User: The target is membrane-bound FAD-containing D-sorbitol dehydrogenase from Flavobacteriaceae, possibly a single domain.
Target sequence: METYQENLNVFLDLSVVLTDFSSYELQGTGQLEAYYSTIIDVIGESNMVEVLDAFTLAKTNANGNETELEKQIRIQLLSNDKLGPITRNIIKMWFIGNWYQLPNIWRETYGAYEKDETFVVSAIAYTEGLLWPTIGSHPPGAKAPGYATWIDAPQISKV
Starting minibinder: MISVPMLIELLEDRIDEAAEQMRRTTDPESLREWRSIFRHLAEALEAVRRGDPSKFRYFRRRR

This is the structural model for those sequences.
């Protein structure tokens, strides 16, 4: 039995492995709790616990070996029929701030949640997406660090 | 783990968005910004496809 904070910490640790950004960098986005809550809304708490438990098992099997951890993440999460699509969506959400509706076959097999739709999590999620620093760019309306006076979020509603 | 195929997918998604924003945007300053973003994304996509992460400083953090 794990508390909210324990699950959030496990989600952060998972996110470090999935994104290859540091815990410090991920927390610096301000999005950790928002993404955690979004995932709960779109797949339910039970499925989120399955993801976190699979990650914990991957860590146990890897026993501190980073190369083995990557293999275990592939085995326990990315190649898993149920957890793989969720895990890939979590990566996409960190990088571009979007949740994508899970594939129709997934929804038919494991359950169609009402909030599981394609959407941008928030304007801040869009601007804090990890893709921008990955390519050495910045989102629309953001200027060089230290010189921004105001930022207008782009119109990013789609679908 | 983020992978090359997924990074390509994300770059393509953002390129498509930037192109759509360029079509929708009437403000000259915003249009120039979206063109710049489009160009950076396209250059990043080409660099990833070539396997040449040294072109972008951020890719070098990954060693």
């Amino acid at each position: 039995m794990e508390t909210y904070q324990e699950n959030l910490n496990v989600f952060l640790d998972l996110s470090v492995v999935l994104t290859d950004f540091s815990s410090y960098e991920l927390q610096g986005t301000g999005q950790l709790e928002a993404y955690y809550s979004t995932i709960i809304d779109v797949i339910g708490e039970s499925n989120m616990v399955e993801v976190l438990d699979a990650f914990t098992l991957a860590k146990t099997n890897a026993n501190g070996n980073e190369t083995e951890l990557e293999k275990q993440i592939r085995i326990q999460l990315l190649s898993n029929d149920k957890l793989g699509p969720i895990t890939r969506n979590i990566i996409k959400m960190w990088f571009i701030g979007n949740w994508y509706q899970l594939p129709n076959i997934w929804r038919e097999t494991y359950g169609a949640y009402e909030k599981d739709e394609t959407f941008v999590v928030s304007a801040i999620a869009y601007t804090e997406g990890l893709l921008w620093p990955t390519i050495g760019s910045h989102p629309p309306g953001a200027k060089a660090p230290g010189y921004a006076t105001w930022i207008d979020a782009p119109q990013i509603s789609k679908v | 783990m983020i992978s090359v195929p997924m990074l390509i997918e994300l770059l393509e998604d953002r390129i498509d968005e930037a192109a759509e924003q360029m079509r929708r945007t009437t403000d000259p300053e915003s249009l120039r910004e979206w063109r710049s973003i489009f160009r950076h994304l396209a250059e990043a996509l080409e660099a990833v496809r070539r396997g040449d992460p040294s072109k972008f400083r951020y890719f070098r953090r990954r060693r």

Expert: All structures and outcomes here are model predictions, untested by experiment.

User: Is the binder with p.Glu20Leu, p.His40Glu, p.Leu41Phe and p.Phe59Leu predicted to bind more strongly?

Expert: Yes, it is, and it becomes the parent for the next step. In binder helix 2, Leu41 meets only target Ile135, whereas Phe41 also reaches Leu131 and Trp132. The larger ring plausibly fills this hydrophobic patch better, though no replacement is isolated. Glu40 keeps histidine's hydrogen bond to target Ser137, Leu59 loses most of phenylalanine's contact, and position 20 stays off the interface.

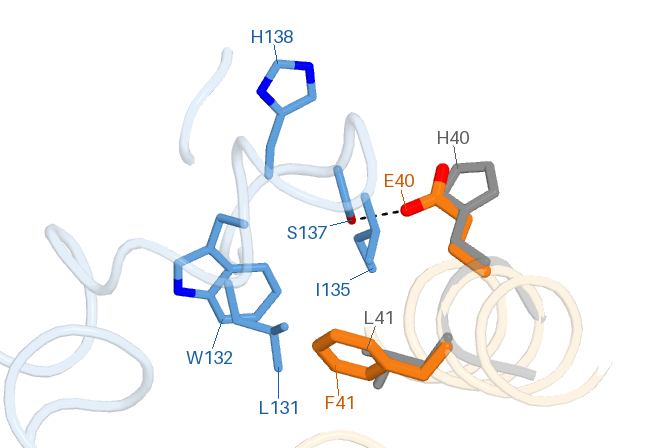
p.Leu41Phe and p.His40Glu near target Leu131, Trp132, Ile135 and Ser137, with old side chains gray, new ones orange and target residues blue. Dashes in these pictures mark polar contacts in a single prediction; the discussion ignores those that don't recur across predictions.

User: I'm planning to introduce p.Ile37Met and p.Glu40Gln. What happens to binding?

Expert: Predicted binding stays put, so the parent stands. Methionine lies against target Trp132 and Pro140 as isoleucine does, and glutamine still hydrogen-bonds to Ser137, suggesting that this bond needs no charge.

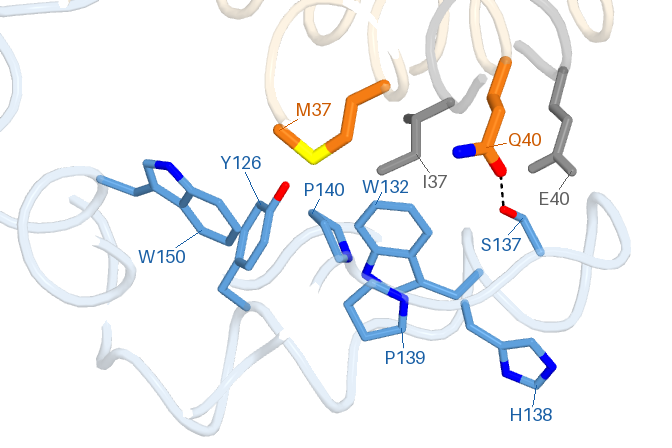
p.Ile37Met and p.Glu40Gln near target Trp132, Ser137 and Pro140.

User: Do p.Ile2Glu, p.Leu10Ala, p.Glu17Leu and p.Phe41Leu give a gain of affinity?

Expert: No, predicted affinity falls sharply. No reliable binding mode emerges, so the new contacts are unknown. In the parent, Ile2 rests on target Ile91 and Phe95, and Leu10 on Lys92, Phe95 and Ile96. Adding charge there while shrinking Leu10 and Phe41 probably undermines the hydrophobic interface.

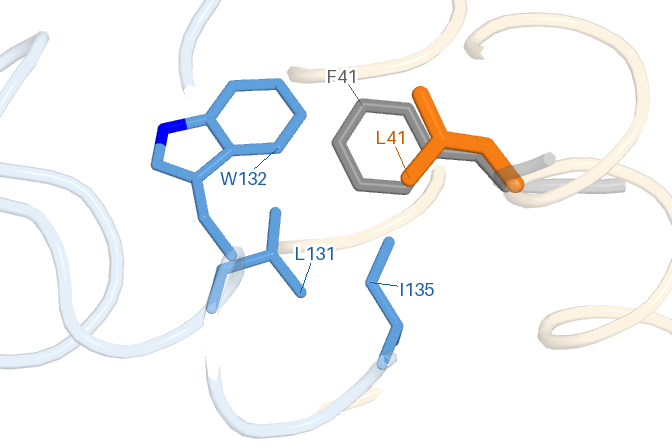
p.Phe41Leu near target Leu131, Trp132 and Ile135.

User: How would binding shift with p.Glu33Asp and p.Phe41Leu?

Expert: It would likely weaken, so neither is kept. Leu41 retains target Ile135 but loses Leu131 and Trp132. The shorter Asp33 gives up glutamate's packing against target Pro140 and its hydrogen bond to the Gly141 backbone. Either loss of reach could be responsible.

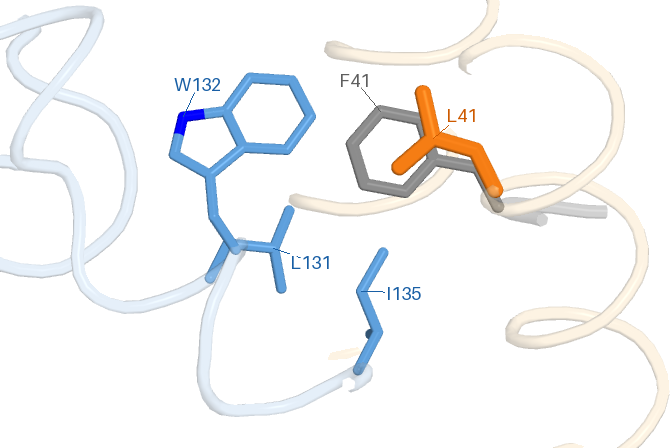
p.Phe41Leu beside target Leu131, Trp132 and Ile135.

User: Would p.Asp13Leu, p.Glu29Arg and p.Arg61Met bind better or worse than the parent?

Expert: Better, by prediction, and this becomes the parent. In helix 1, Leu13 trades aspartate's hydrogen bond to target Tyr100 for packing against Tyr100 and Lys92, whose ring and long carbon chain may suit a nonpolar neighbor. Arg29 only grazes target Pro145, and Met61 loses arginine's bond to the Asp20 backbone. Binder Leu10 and Arg14 also gain contacts, so the credit is uncertain.

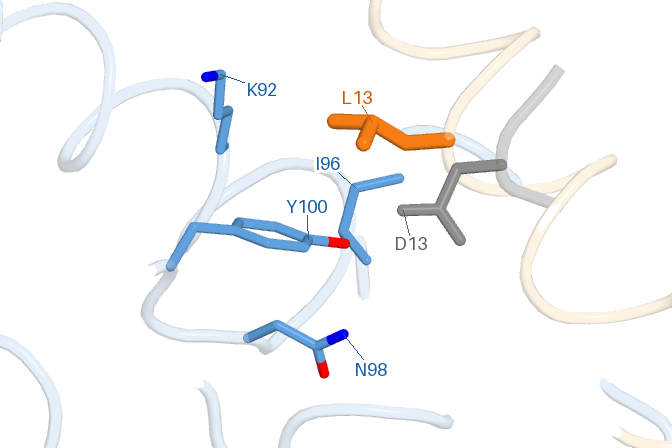
p.Asp13Leu near target Lys92 and Tyr100.

User: Hypothetically, would p.Glu33Ala, p.Ile37Asn and p.Arg57Lys make binding worse or better?

Expert: Worse, in the model, so the parent stays. The contacts don't explain it: Ala33 gains packing against target Pro140 and Trp150, Asn37 keeps Trp132 and Pro140 while bonding to the His138 backbone, and position 57 remains marginal. Burying a polar amide in place of isoleucine may cost more than the bond returns.

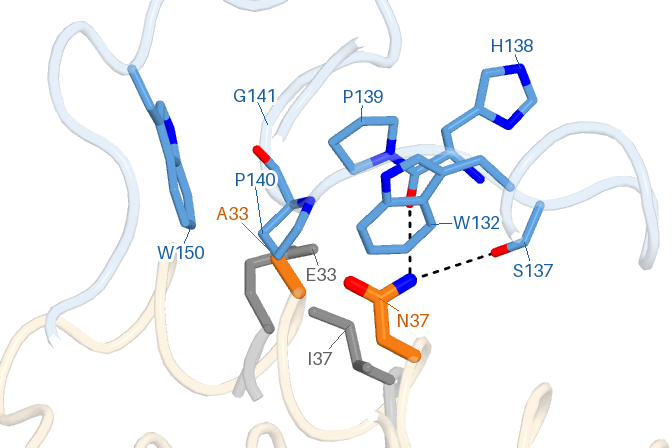
p.Ile37Asn and p.Glu33Ala near target Trp132, His138, Pro140 and Trp150.

User: Is the variant with p.Ser36Arg and p.Lys55Met predicted to bind more strongly?

Expert: Yes, it appears to, and it is the new parent. Ser36 has no lasting contact, while the long Arg36 reaches a target loop, hydrogen-bonding to Ser137 and to both the side chain and backbone of His138. Met55 loses lysine's faint contact with target Thr134 and Ile135. Arginine is the likelier contributor, although binder Tyr58 also gains packing against Ile135.

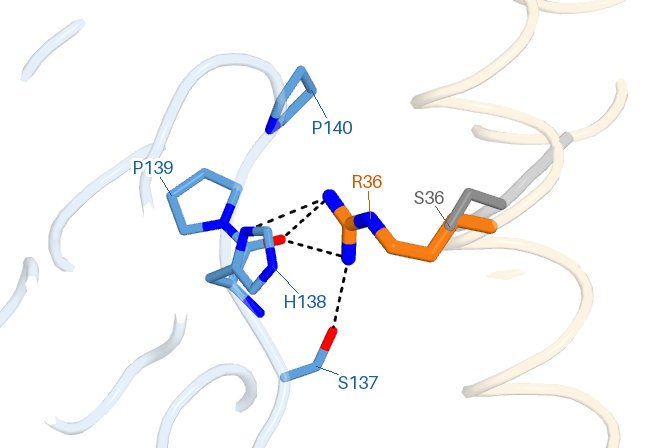
p.Ser36Arg near target Ser137 and His138.

User: I'm planning p.Ile2Met, p.Trp34Phe, p.Ile37Lys and p.Glu40Lys. What happens to binding?

Expert: Predicted binding decreases greatly, so these are dropped. The binder shifts, and Met2 keeps target Phe95 and gains a backbone bond to Leu18, but loses Ile91. Positions 34 and 37 let go of target Tyr126, Trp132 and Pro140, while Lys40 leaves Ser137 for Trp132. A charged lysine at 37 probably suits that nonpolar surface poorly.

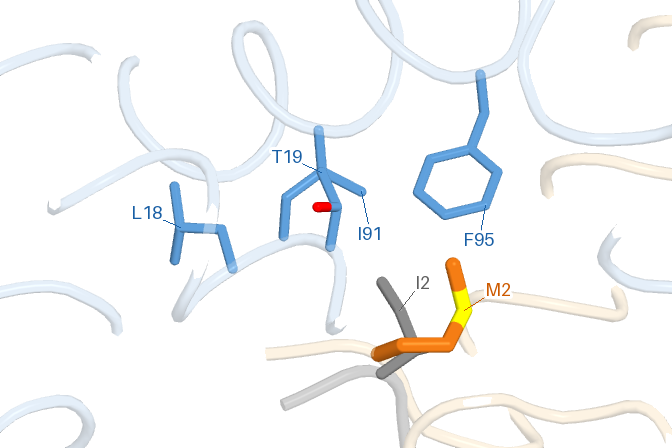
p.Ile2Met near target Leu18, Ile91 and Phe95.

User: Are p.Glu33Trp, p.Arg36Lys, p.Phe41Leu and p.Tyr58Phe a gain-of-affinity combination?

Expert: No, they greatly reduce predicted affinity. Trp33 leaves target Pro140 and Gly141 for Tyr126, Ala144 and Pro145. Lys36 keeps arginine's charge but none of its bonds, and Leu41 and Phe58 only brush the patch around target Ile135. Binder Trp34 and Ile37 also lose Pro140, suggesting that helix 2 loosens.

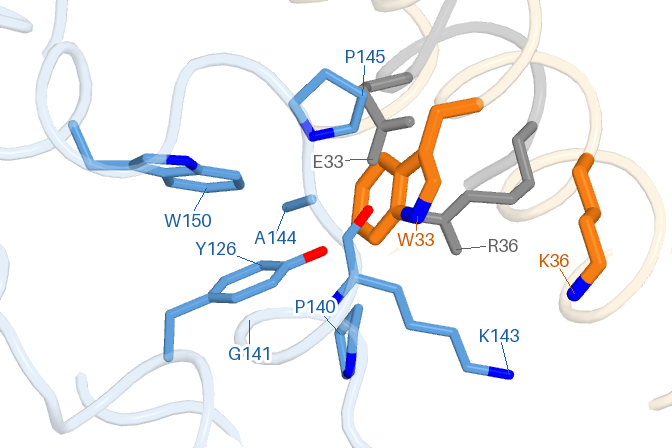
p.Glu33Trp and p.Arg36Lys near target Tyr126, Pro140, Ala144 and Pro145.

User: How would binding shift with p.Leu11Met, p.Glu33Gln, p.Arg36His and p.Phe41Met?

Expert: It would likely weaken a great deal, leaving the parent in place. Met11 preserves the contact with target Leu131, and Met41 keeps phenylalanine's hydrophobic partners while losing Ser137. However, His36 loses the Ser137 and His138 bonds, and Gln33 swaps Pro140 and Gly141 for Ala144. The combined retreat from this target loop may explain the drop.

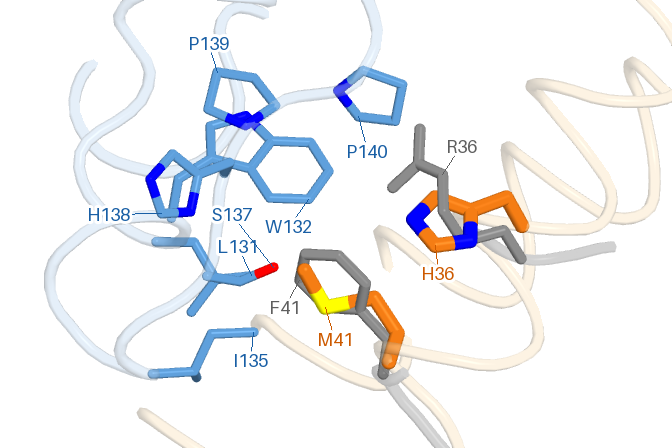
p.Phe41Met and p.Arg36His near target Leu131, Trp132, Ile135, Ser137 and His138.

User: Would p.Glu17Gln, p.Gln21Asn and p.Ser30Asn bind better or worse than the parent?

Expert: Neither; the prediction is about the same, so they aren't kept. Gln17 exchanges target Tyr126 for hydrogen bonds to Asn98 and the Gln155 backbone. Positions 21 and 30, previously free, now meet target Pro154, Gln155 and Trp150. These peripheral contacts seem to add little overall.

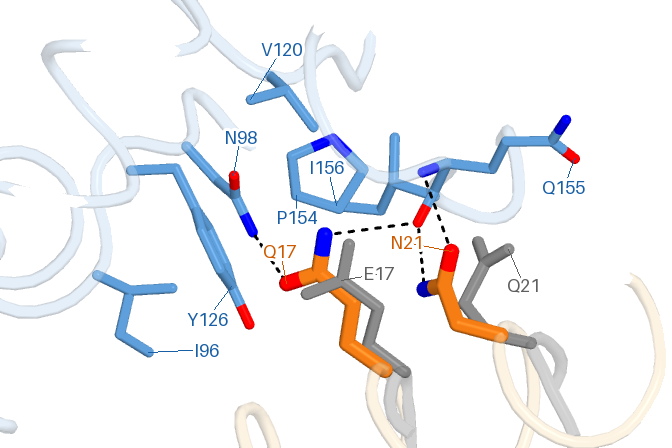
p.Glu17Gln and p.Gln21Asn near target Asn98, Tyr126, Pro154 and Gln155.

User: Hypothetically, would p.Ile37Tyr, p.Glu40Tyr, p.Phe41Tyr and p.Tyr58Leu make binding worse or better?

Expert: Much worse, the model predicts. Tyr37 adds hydrogen bonds to target His138 and Pro139, and Tyr40 trades the Ser137 bond for bonds to the Ile135 and Gly136 backbone. Yet Tyr41 loses Leu131 and Ser137, Leu58 loses firm contact with Thr134 and Ile135, and binder Arg36 stops bonding to Ser137. The bulky rings may crowd the interface.

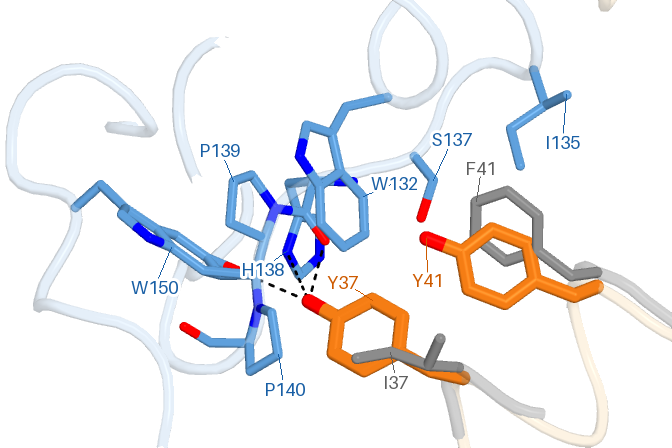
p.Ile37Tyr and p.Phe41Tyr near target Trp132, Ile135, His138 and Pro139.

User: Is the variant with p.Arg14Ala, p.Phe41Leu and p.Tyr58Ala predicted to bind more strongly?

Expert: No, it appears to bind more weakly and is set aside. Ala14 loses arginine's packing against target Ile96 and Trp132, Leu41 only skims Leu131 and Ile135, and Ala58 leaves Thr134 and Ile135. Each replacement shrinks a side chain, probably leaving hydrophobic surface uncovered.

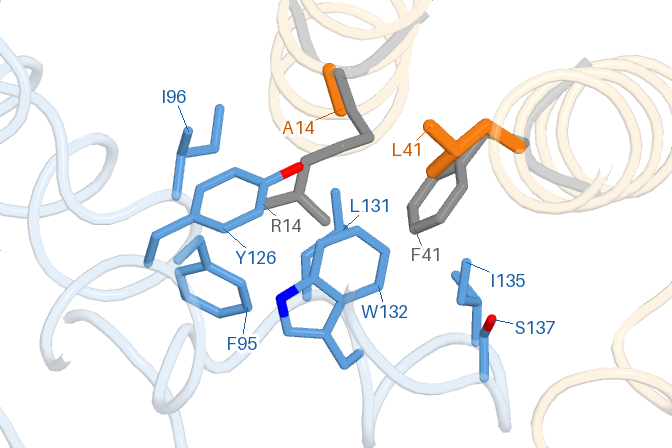
p.Phe41Leu and p.Arg14Ala near target Ile96, Leu131, Trp132 and Ile135.

User: I'm planning p.Leu13His, p.Glu33Gln and p.Arg36Asn. What happens to binding?

Expert: Predicted binding stays put, and so does the parent. His13 moves from target Lys92 and Tyr100 to Ile96, Gln33 keeps the Gly141 bond but not Pro140, and Asn36 loses arginine's contacts. The binder repositions, with its Arg14 gaining target Tyr126 and a bond to the Ile96 backbone, which may compensate. Leu13 and Arg36 therefore don't look indispensable.

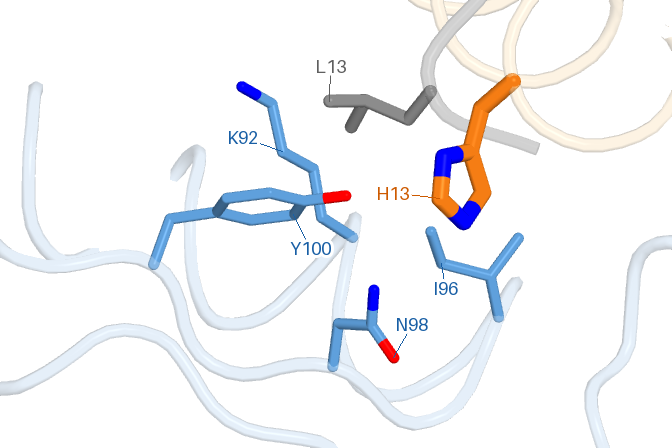
p.Leu13His near target Lys92, Ile96 and Tyr100.

User: Do p.Glu17Gln, p.Arg36Ser and p.Tyr58Ala give a gain of affinity?

Expert: No, they reduce predicted affinity and are dropped. Gln17 still lies against target Tyr126 but loses the hydrogen bond, Ser36 no longer reaches Ser137 or His138, and Ala58 keeps Thr134 without Ile135. Earlier variants tolerate Gln17 or the loss of Arg36, which points to Ala58 or to the combination.

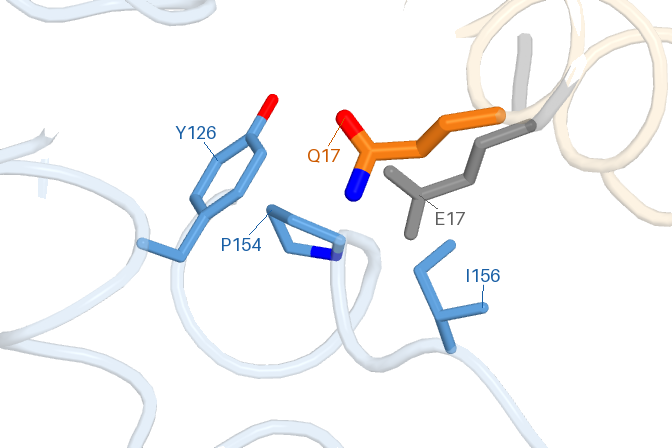
p.Glu17Gln near target Tyr126, Pro154 and Ile156.

User: How would binding shift with p.Ser30Asn and p.Trp34Tyr?

Expert: It would probably not shift, so the parent remains. Tyr34 loses target Tyr126 but still covers Pro140, apparently well enough, and Asn30, replacing a serine with no stable contact, only grazes target Trp150.

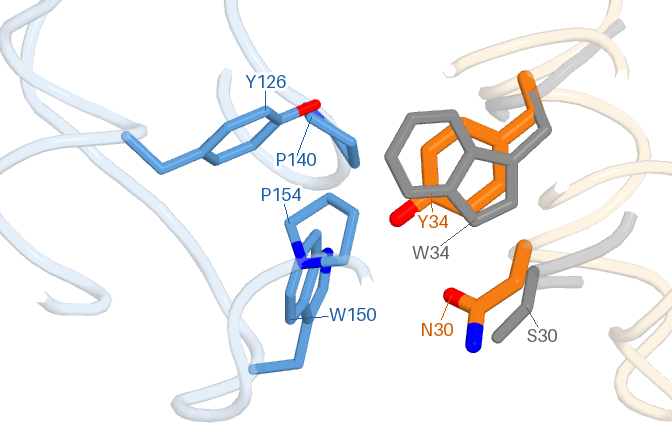
p.Trp34Tyr and p.Ser30Asn near target Tyr126, Pro140 and Trp150.

User: Which design is best overall, and what does this target want?

Expert: The best carries the replacements from steps 1, 5 and 7, and is predicted to bind far better than the start, with a confidently modelled interface.
Final sequence: MISVPMLIELLELRIDEAALQMRRTTDPRSLREWRRIFREFAEALEAVRRGDPSMFRYLRMRR

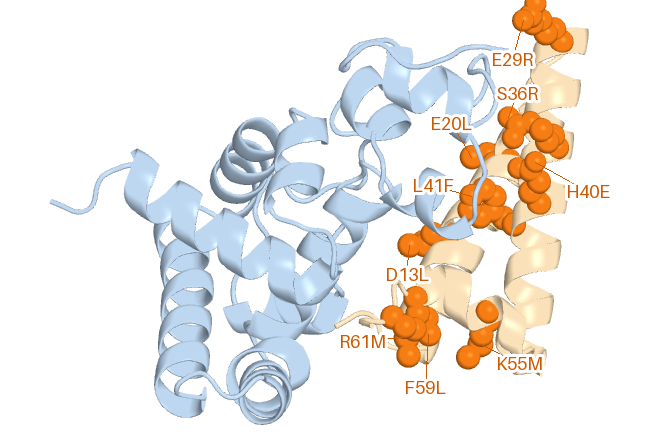
The final complex, with the target pale blue, the binder pale orange and side chains that differ from the start as orange spheres.

Most replacements come in groups, so single-position preferences are inferences. The predictions favor nonpolar binder residues at 2, 6, 10 and 11 over target Ile91, Phe95, Ile96 and Leu131, with Leu13 against Tyr100, the long Arg14 against Trp132, and Glu9 forming a salt bridge with Lys92.

They also favor binder Phe41 on target Leu131, Trp132 and Ile135, with Tyr58 alongside; every variant replacing either fares worse. Around target Pro140, they favor tryptophan or tyrosine at binder position 34 and isoleucine or methionine at 37. The target loop from Ser137 to Gly141 suits long hydrogen-bonding side chains: Arg36, and glutamate or glutamine at 33 and 40.

The predictions argue against shrinking the hydrophobic anchors, putting charge at binder positions 2 or 37, and crowding helix 2 with tyrosines. Extra hydrogen bonds do not appear to make up for lost nonpolar packing.